Scientist: Which surface of the target, a VOC family protein from Alphaproteobacteria, does this 66-residue minibinder cover?

Here is the target: MTDWYSRPVLFVADIERSVAFYRGQLGFREDWRYDEGGERMIVQVSRQECELILSSQWPDKVGGGLVFVSLDLDLLSATRAEFERRGVEVTDGHWGYPLMIVTDPDGNQLYFPYPADDQTAV

And the starting binder: GDEDFLRFIEILAKAMEREAERRVERARENGVKNVGYTVTIVIVIFRDDDGKQFNVVLASLRIYEQ

Predicted complex (target, then binder):
């Protein structure tokens, strides 16, 4: 039996600021950290199966991250309502299909596609 | 620069290896034998039409039984 999965890495300028945003605004939990020399360098946050690694070790790449998060329509709608209640700025966009977009404090973007009529067909 | 990239890779690899070792130990406790793992880091950097640079970086972990 094999088990594998991938998780995106997002680059941030300030780990604590970003953790506060993902936990306090987006409802993620902190899963683990890896610190060296007493300074936080990376942290994993998650919400359900969405697992993200936040890293401050590559300054030139801060804010350039792009992640697609796929939810079914009911969960996407509930999540959008939750974010709006918390005061999270949620914008609409397009990537060949409509998206909900959330931008973190560094400019990294989370794209949540709306299921296309579910191509309603699932 | 180069030092930032190499430091990022080093730290990410150490963190992923630590997580992999926890998962291997859990598999062994559940009776799975000869468990190994592979860590892969994928980096894709691209530019949009305005020249803005984006990055997609994935930390991939594969646990396997031989």
């Amino acid at each position: 039996m094999t088990d594998w999965y991938s998780r995106p890495v997002l680059f941030v300028a300030d780990i604590e600021r970003s953790v506060a945003f993902y936990r306090g605004q987006l409802g993620f939990r902190e899963d683990w950290r890896y610190d060296e020399g007493g300074e936080r360098m990376i942290v994993q946050v998650s919400r359900q199966e969405c697992e993200l690694i936040l890293s401050s070790q590559w300054p030139d790449k801060v804010g350039g991250g792009l992640v697609f998060v796929s939810l079914d329509l009911d969960l996407l709608s509930a999540t959008r309502a939750e974010f709006e209640r918390r005061g999270v700025e949620v914008t609409d966009g397009h990537w060949g299909y409509p998206l909900m977009i959330v931008t973190d404090p560094d400019g990294n973007q989370l794209y949540f596609p709306y299921p296309a009529d579910d191509q309603t067909a699932v | 620069g180069d030092e930032d990239f190499l430091r990022f890779i080093e730290i990410l690899a150490k963190a992923m290896e630590r997580e992999a070792e926890r998962r291997v130990e859990r598999a062994r406790e559940n009776g799975v034998k000869n468990v190994g793992y592979t860590v892969t880091i994928v980096i894709v950097i691209f530019r949009d039409d305005d020249g803005k640079q984006f990055n997609v970086v994935l930390a991939s972990l594969r646990i396997y039984e031989q």

Colleague: The site is mostly beta strands, including one near the target's N-terminus, with adjoining loops and a short helical turn. It mixes aromatic, aliphatic and charged side chains. Every structure and binding outcome we discuss is a computational prediction, not a measurement.

Scientist: The first round is F5Q, in the binder's helix. What happens?

Colleague: Predicted binding is improved, making this the current lead. The starting binder has no reliable placement, whereas Gln5 now rests against target Trp58. Perhaps a polar side chain suits a partly exposed spot better than phenylalanine.

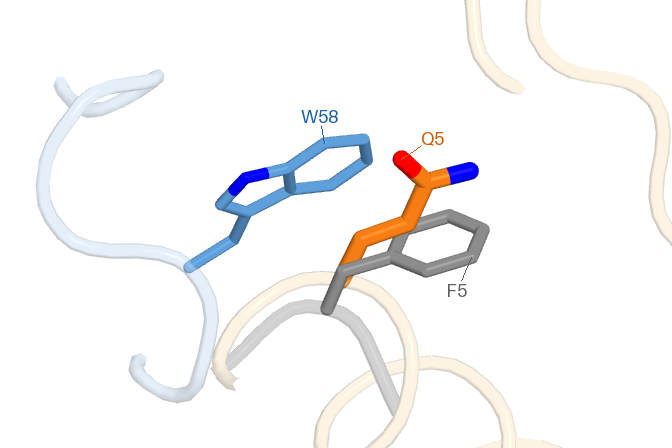
F5Q beside target Trp58, with the old side chain gray, the new one orange and target residues blue. Dashes in these pictures mark polar contacts in a single prediction; the discussion ignores those that don't recur across predictions.

Scientist: What about V57M, in the binder's second strand?

Colleague: It is predicted to bind more weakly and is dropped. Binder Val57 pairs its backbone with target Val9 and nestles against Val9 and Phe11. With methionine, the binder's placement becomes uncertain. A short, beta-branched side chain probably fits better and supports the strand.

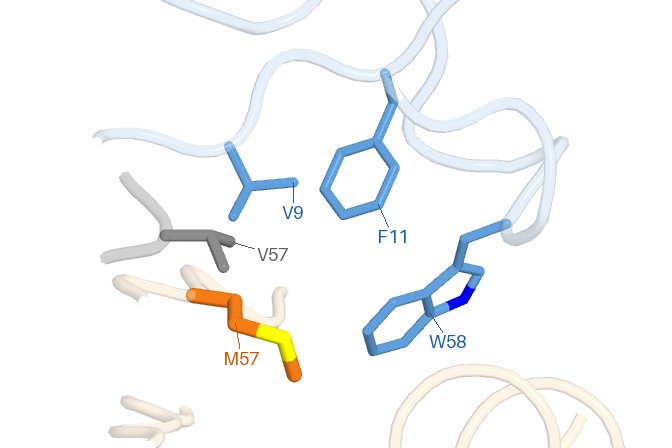
V57M with target Val9, Phe11 and Trp58.

Scientist: And V57N together with L61D, on that same strand?

Colleague: Predicted affinity is far lower, so neither is kept. In the current lead, binder Val57 and Leu61 make backbone hydrogen bonds to target Val9 and Tyr5; the variant finds no dependable docking. Asparagine and aspartate are both poor strand formers, which may undermine the pairing, though their effects cannot be separated.

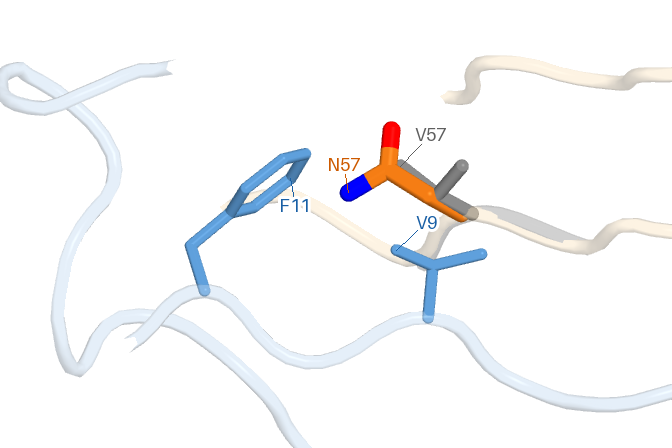
V57N with target Val9 and Phe11.

Scientist: How does E65F fare, near the binder's C-terminus?

Colleague: Predicted binding is essentially unchanged, and Glu65 stays. The glutamate only grazes target Thr2, while phenylalanine lies against target Met1 and bonds to its backbone. Elsewhere, one salt bridge forms and another disappears. Extra contact at this tip seems to be worth little.

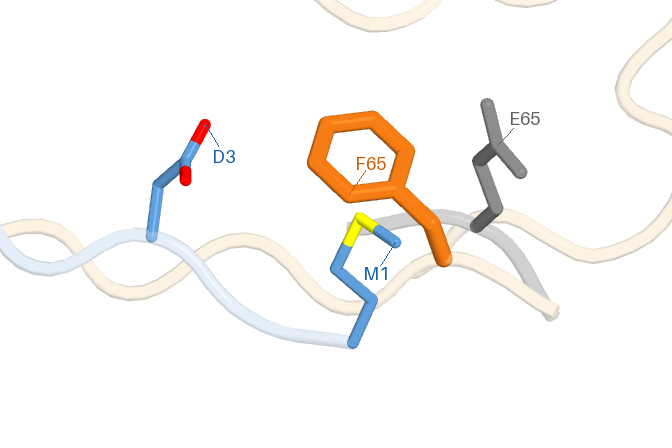
E65F with target Met1 and Asp3.

Scientist: What does R7H do in the binder's helix?

Colleague: The calculation has no clear preference, so the current lead stands. Binder Arg7 forms a salt bridge with target Glu36, whereas histidine hydrogen-bonds to target Gln57. Salt bridges also appear farther along the helix, so the original one may be dispensable or compensated.

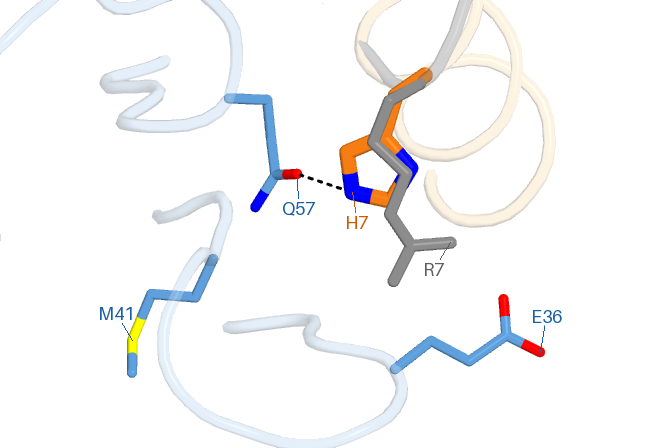
R7H with target Glu36, Met41 and Gln57.

Scientist: Suppose M16L in the helix is paired with N55L in the second strand?

Colleague: That pair is disfavored by the calculation and set aside. Binder Met16 touches target Trp32, and Asn55 sits against target Phe11 while hydrogen-bonding to the backbones of Lys61 and Gly64. Afterward, no convincing arrangement emerges. Leucine cannot make side-chain hydrogen bonds, a plausible cost at position 55, but either change could be responsible.

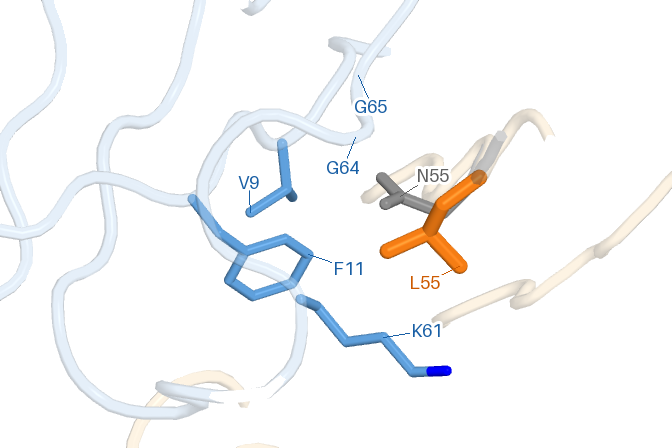
N55L with target Val9, Phe11, Lys61, Gly64 and Gly65.

Scientist: What comes of L61T, in the second strand?

Colleague: This variant is predicted to bind more tightly and becomes the current lead. Threonine keeps leucine's backbone pairing with target Tyr5, and adds packing against that residue and a hydrogen bond to target Arg7. Binder Glu19 also engages Tyr5, while binder Arg23 trades an awkward closeness to target Arg7 for a salt bridge with Asp3, although some polar contacts elsewhere are lost. Threonine likely helps by combining a strand-friendly shape with a hydroxyl.

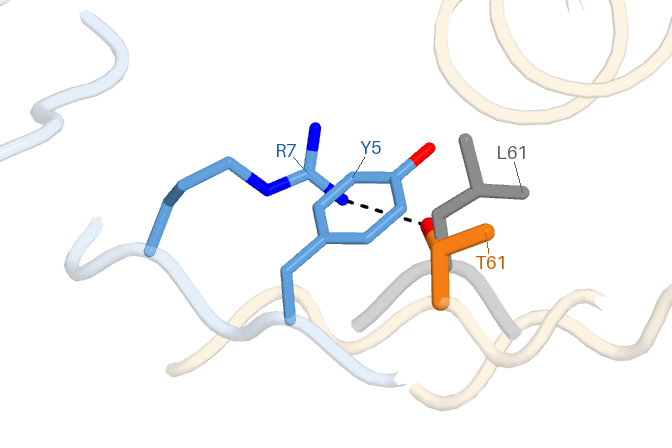
L61T with target Tyr5 and Arg7.

Scientist: And reversing a charge at that strand's end, with E65R?

Colleague: Predicted affinity stays about level, and the change is not adopted. Both residues touch target Met1. Arginine gives up a hydrogen bond to its backbone and forms a salt bridge with target Asp3, but binder Arg23 loses its own bridge to Asp3, so the gains and losses may cancel.

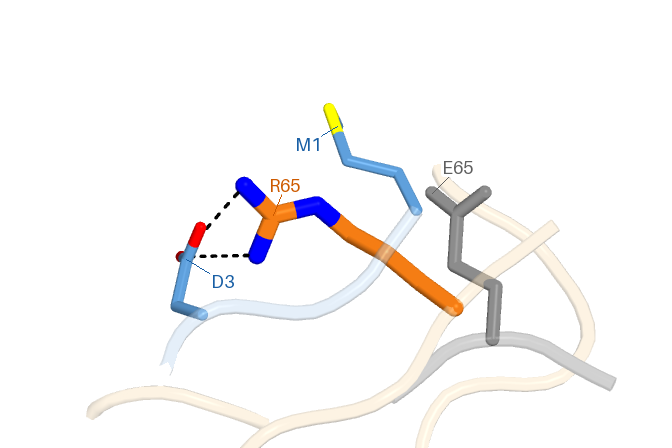
E65R with target Met1 and Asp3.

Scientist: This round combines Q5E in the helix with V39I in the first strand. What is the result?

Colleague: Predicted binding is improved, and both are carried forward. Glu5 leans on target Trp58 as glutamine did, and binder position 39 has no consistent target contact with either side chain. Binder Gly1 gains a backbone hydrogen bond to target Asp60. These contacts do not reveal which change helps.

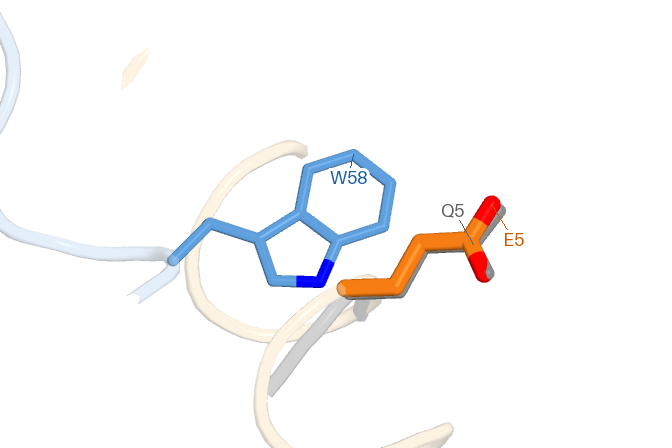
Q5E with target Trp58.

Scientist: What about R7H with E19M, both in the helix?

Colleague: Predicted binding is sharply reduced, and the current lead is retained. Binder position 7 only brushes target Gln57 either way. Methionine preserves Glu19's contact with target Trp32, but loses the hydrogen bond and packing with target Tyr5 and the salt bridge to target Arg7. Some second-strand contacts go too. Since R7H alone is neutral in an earlier lead, E19M is the likelier cause.

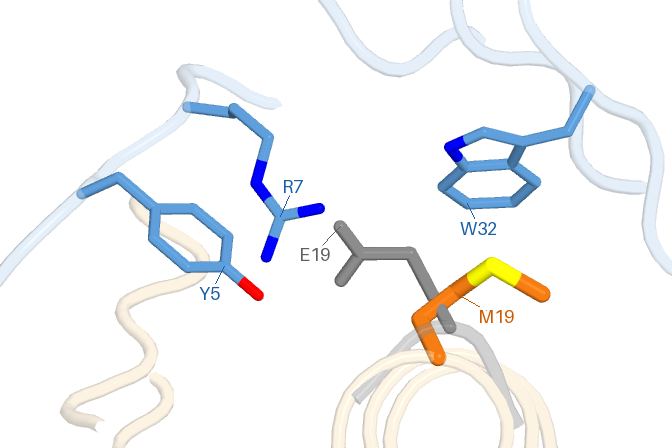
E19M with target Tyr5, Arg7 and Trp32.

Scientist: How about the neighboring change, R18Q?

Colleague: It is favored by the calculation and joins the current lead. Like arginine, glutamine hydrogen-bonds to the backbone of target Arg33 and lies against Tyr34. Binder Ala15 takes over from Leu12 in touching target Ile42, and binder Glu19 loses its salt bridge. The helix may settle differently, but the contacts offer no clear explanation.

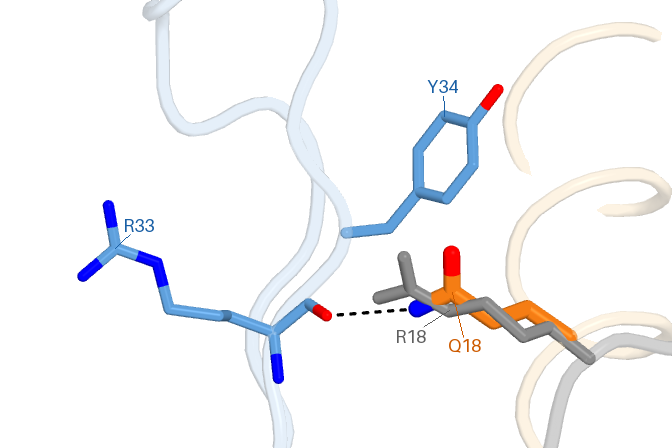
R18Q with target Arg33 and Tyr34.

Scientist: Back on the second strand, what does V57L do?

Colleague: The variant is predicted to bind much more weakly, so valine stays. Leucine retains the backbone pairing and packing with target Val9 but loses Phe11. Binder Asn55 also loses Phe11, and binder Ile45 leaves target Lys61. Being hydrophobic is apparently not enough here; valine's size and branching seem to matter.

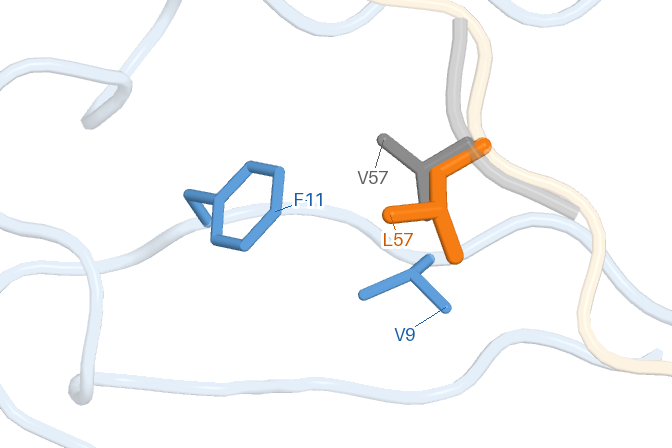
V57L with target Val9 and Phe11.

Scientist: And E19Y with R23M, along the helix?

Colleague: The calculation strongly disfavors them, and both are discarded. Binder Glu19 and Arg23 each touch and hydrogen-bond to target Tyr5, and Arg23 forms a salt bridge with target Asp3. Tyr19 keeps only the contact with target Trp32, while Met23 makes no lasting contact. Dismantling that polar network probably explains the loss, though each change's share is unknown.

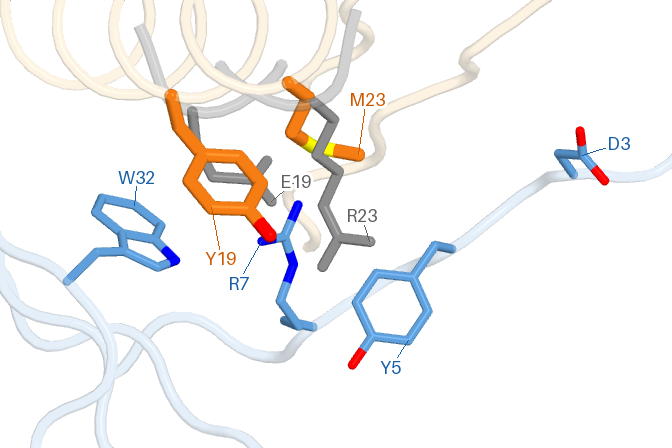
E19Y and R23M with target Asp3, Tyr5, Arg7 and Trp32.

Scientist: What happens with D4Q, near the start of the helix?

Colleague: Predicted binding is about the same, so Asp4 remains. The aspartate touches target Pro59 and sits near the similarly charged Asp60. Glutamine removes that repulsion, contacts target Trp58, Pro59 and Asp60, and bonds to the Asp60 backbone. It looks better locally, but water may already screen the charges.

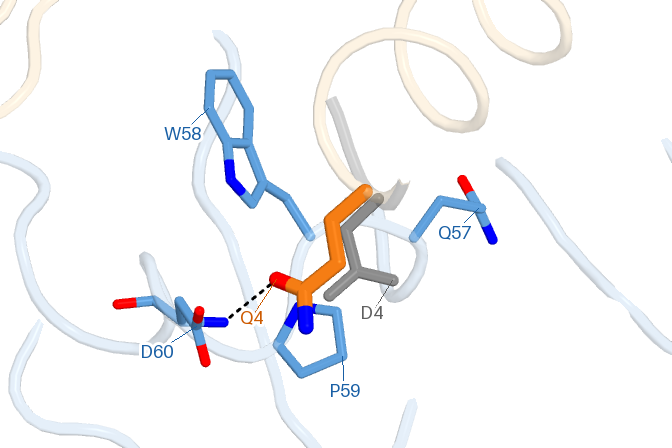
D4Q with target Gln57, Trp58, Pro59 and Asp60.

Scientist: And T40K, in the first strand?

Colleague: There is no appreciable shift in predicted affinity, and the current lead keeps Thr40. Threonine has no persistent partner on the target, while lysine reaches Trp4. Other contacts appear too, but binder Arg23 and Ile63 lose their bonds to target Asp3, possibly offsetting the gains.

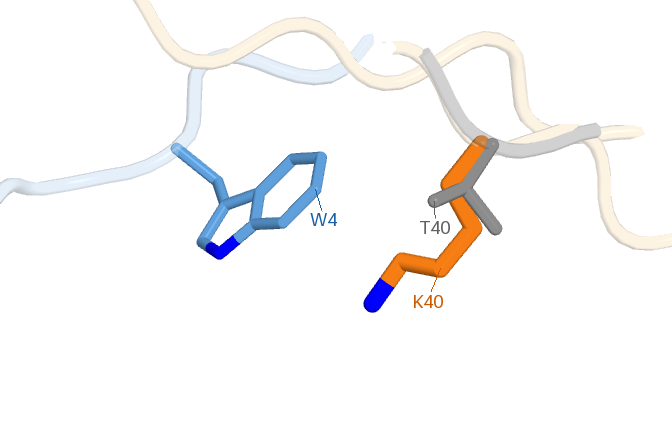
T40K with target Trp4.

Scientist: What does E19P do in the helix?

Colleague: Predicted affinity is much lower, so Glu19 is kept. Proline still touches target Trp32 but loses Tyr5. Binder Lys14, Ala15 and Gln18 also lose interactions with target Glu36, Ile42 and Arg33, respectively. Lacking a backbone amide hydrogen, proline may distort the helix as well as remove glutamate's hydrogen bond.

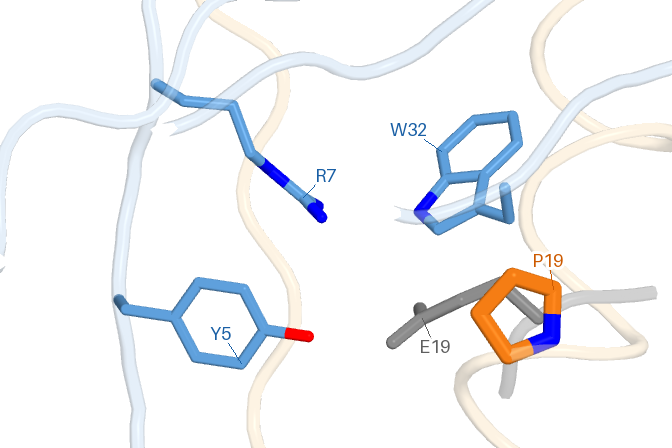
E19P with target Tyr5, Arg7 and Trp32.

Scientist: Which design comes out best overall?

Colleague: The one carrying F5E (by way of glutamine), R18Q, V39I and L61T. It is predicted to bind far more tightly than the starting binder, with a confidently modelled interface.

Its sequence is: GDEDELRFIEILAKAMEQEAERRVERARENGVKNVGYTITIVIVIFRDDDGKQFNVVLASTRIYEQ

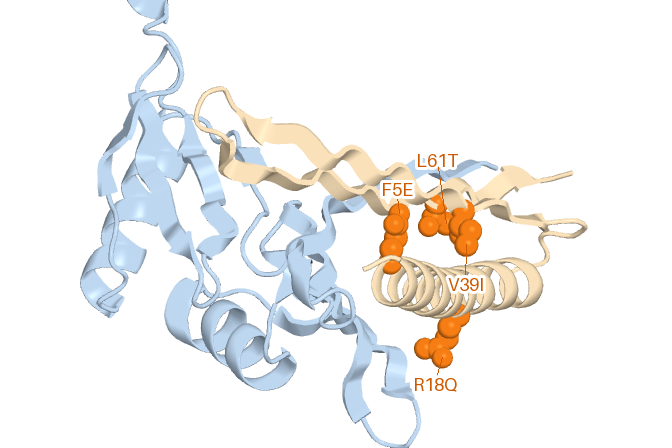
The final complex, with the target pale blue, the binder pale orange and side chains that differ from the start as orange spheres.

Scientist: So what does this target want from a binder?

Colleague: The predictions favor a strand that pairs with the target's N-terminal strand, with binder Val57, Ala59, Thr61 and Ile63 opposite target Val9, Arg7, Tyr5 and Asp3. They prefer compact valine at 57 and hydroxyl-bearing threonine at 61, with Asn55 offering hydrogen bonds to the target's backbone.

On the helix, the favored design has a polar residue at 5, nonpolar Phe8, Ile11, Leu12 and Ala15 covering the target's hydrophobic face, and glutamine at 18. Binder Glu19 and Arg23 supply hydrogen bonds to target Tyr5.

The predictions argue against longer side chains at 57, proline at 19, and combinations that put poor strand formers into the paired strand or strip away those polar contacts. Extra contacts from binder positions 4, 40 and 65 bring no clear predicted benefit.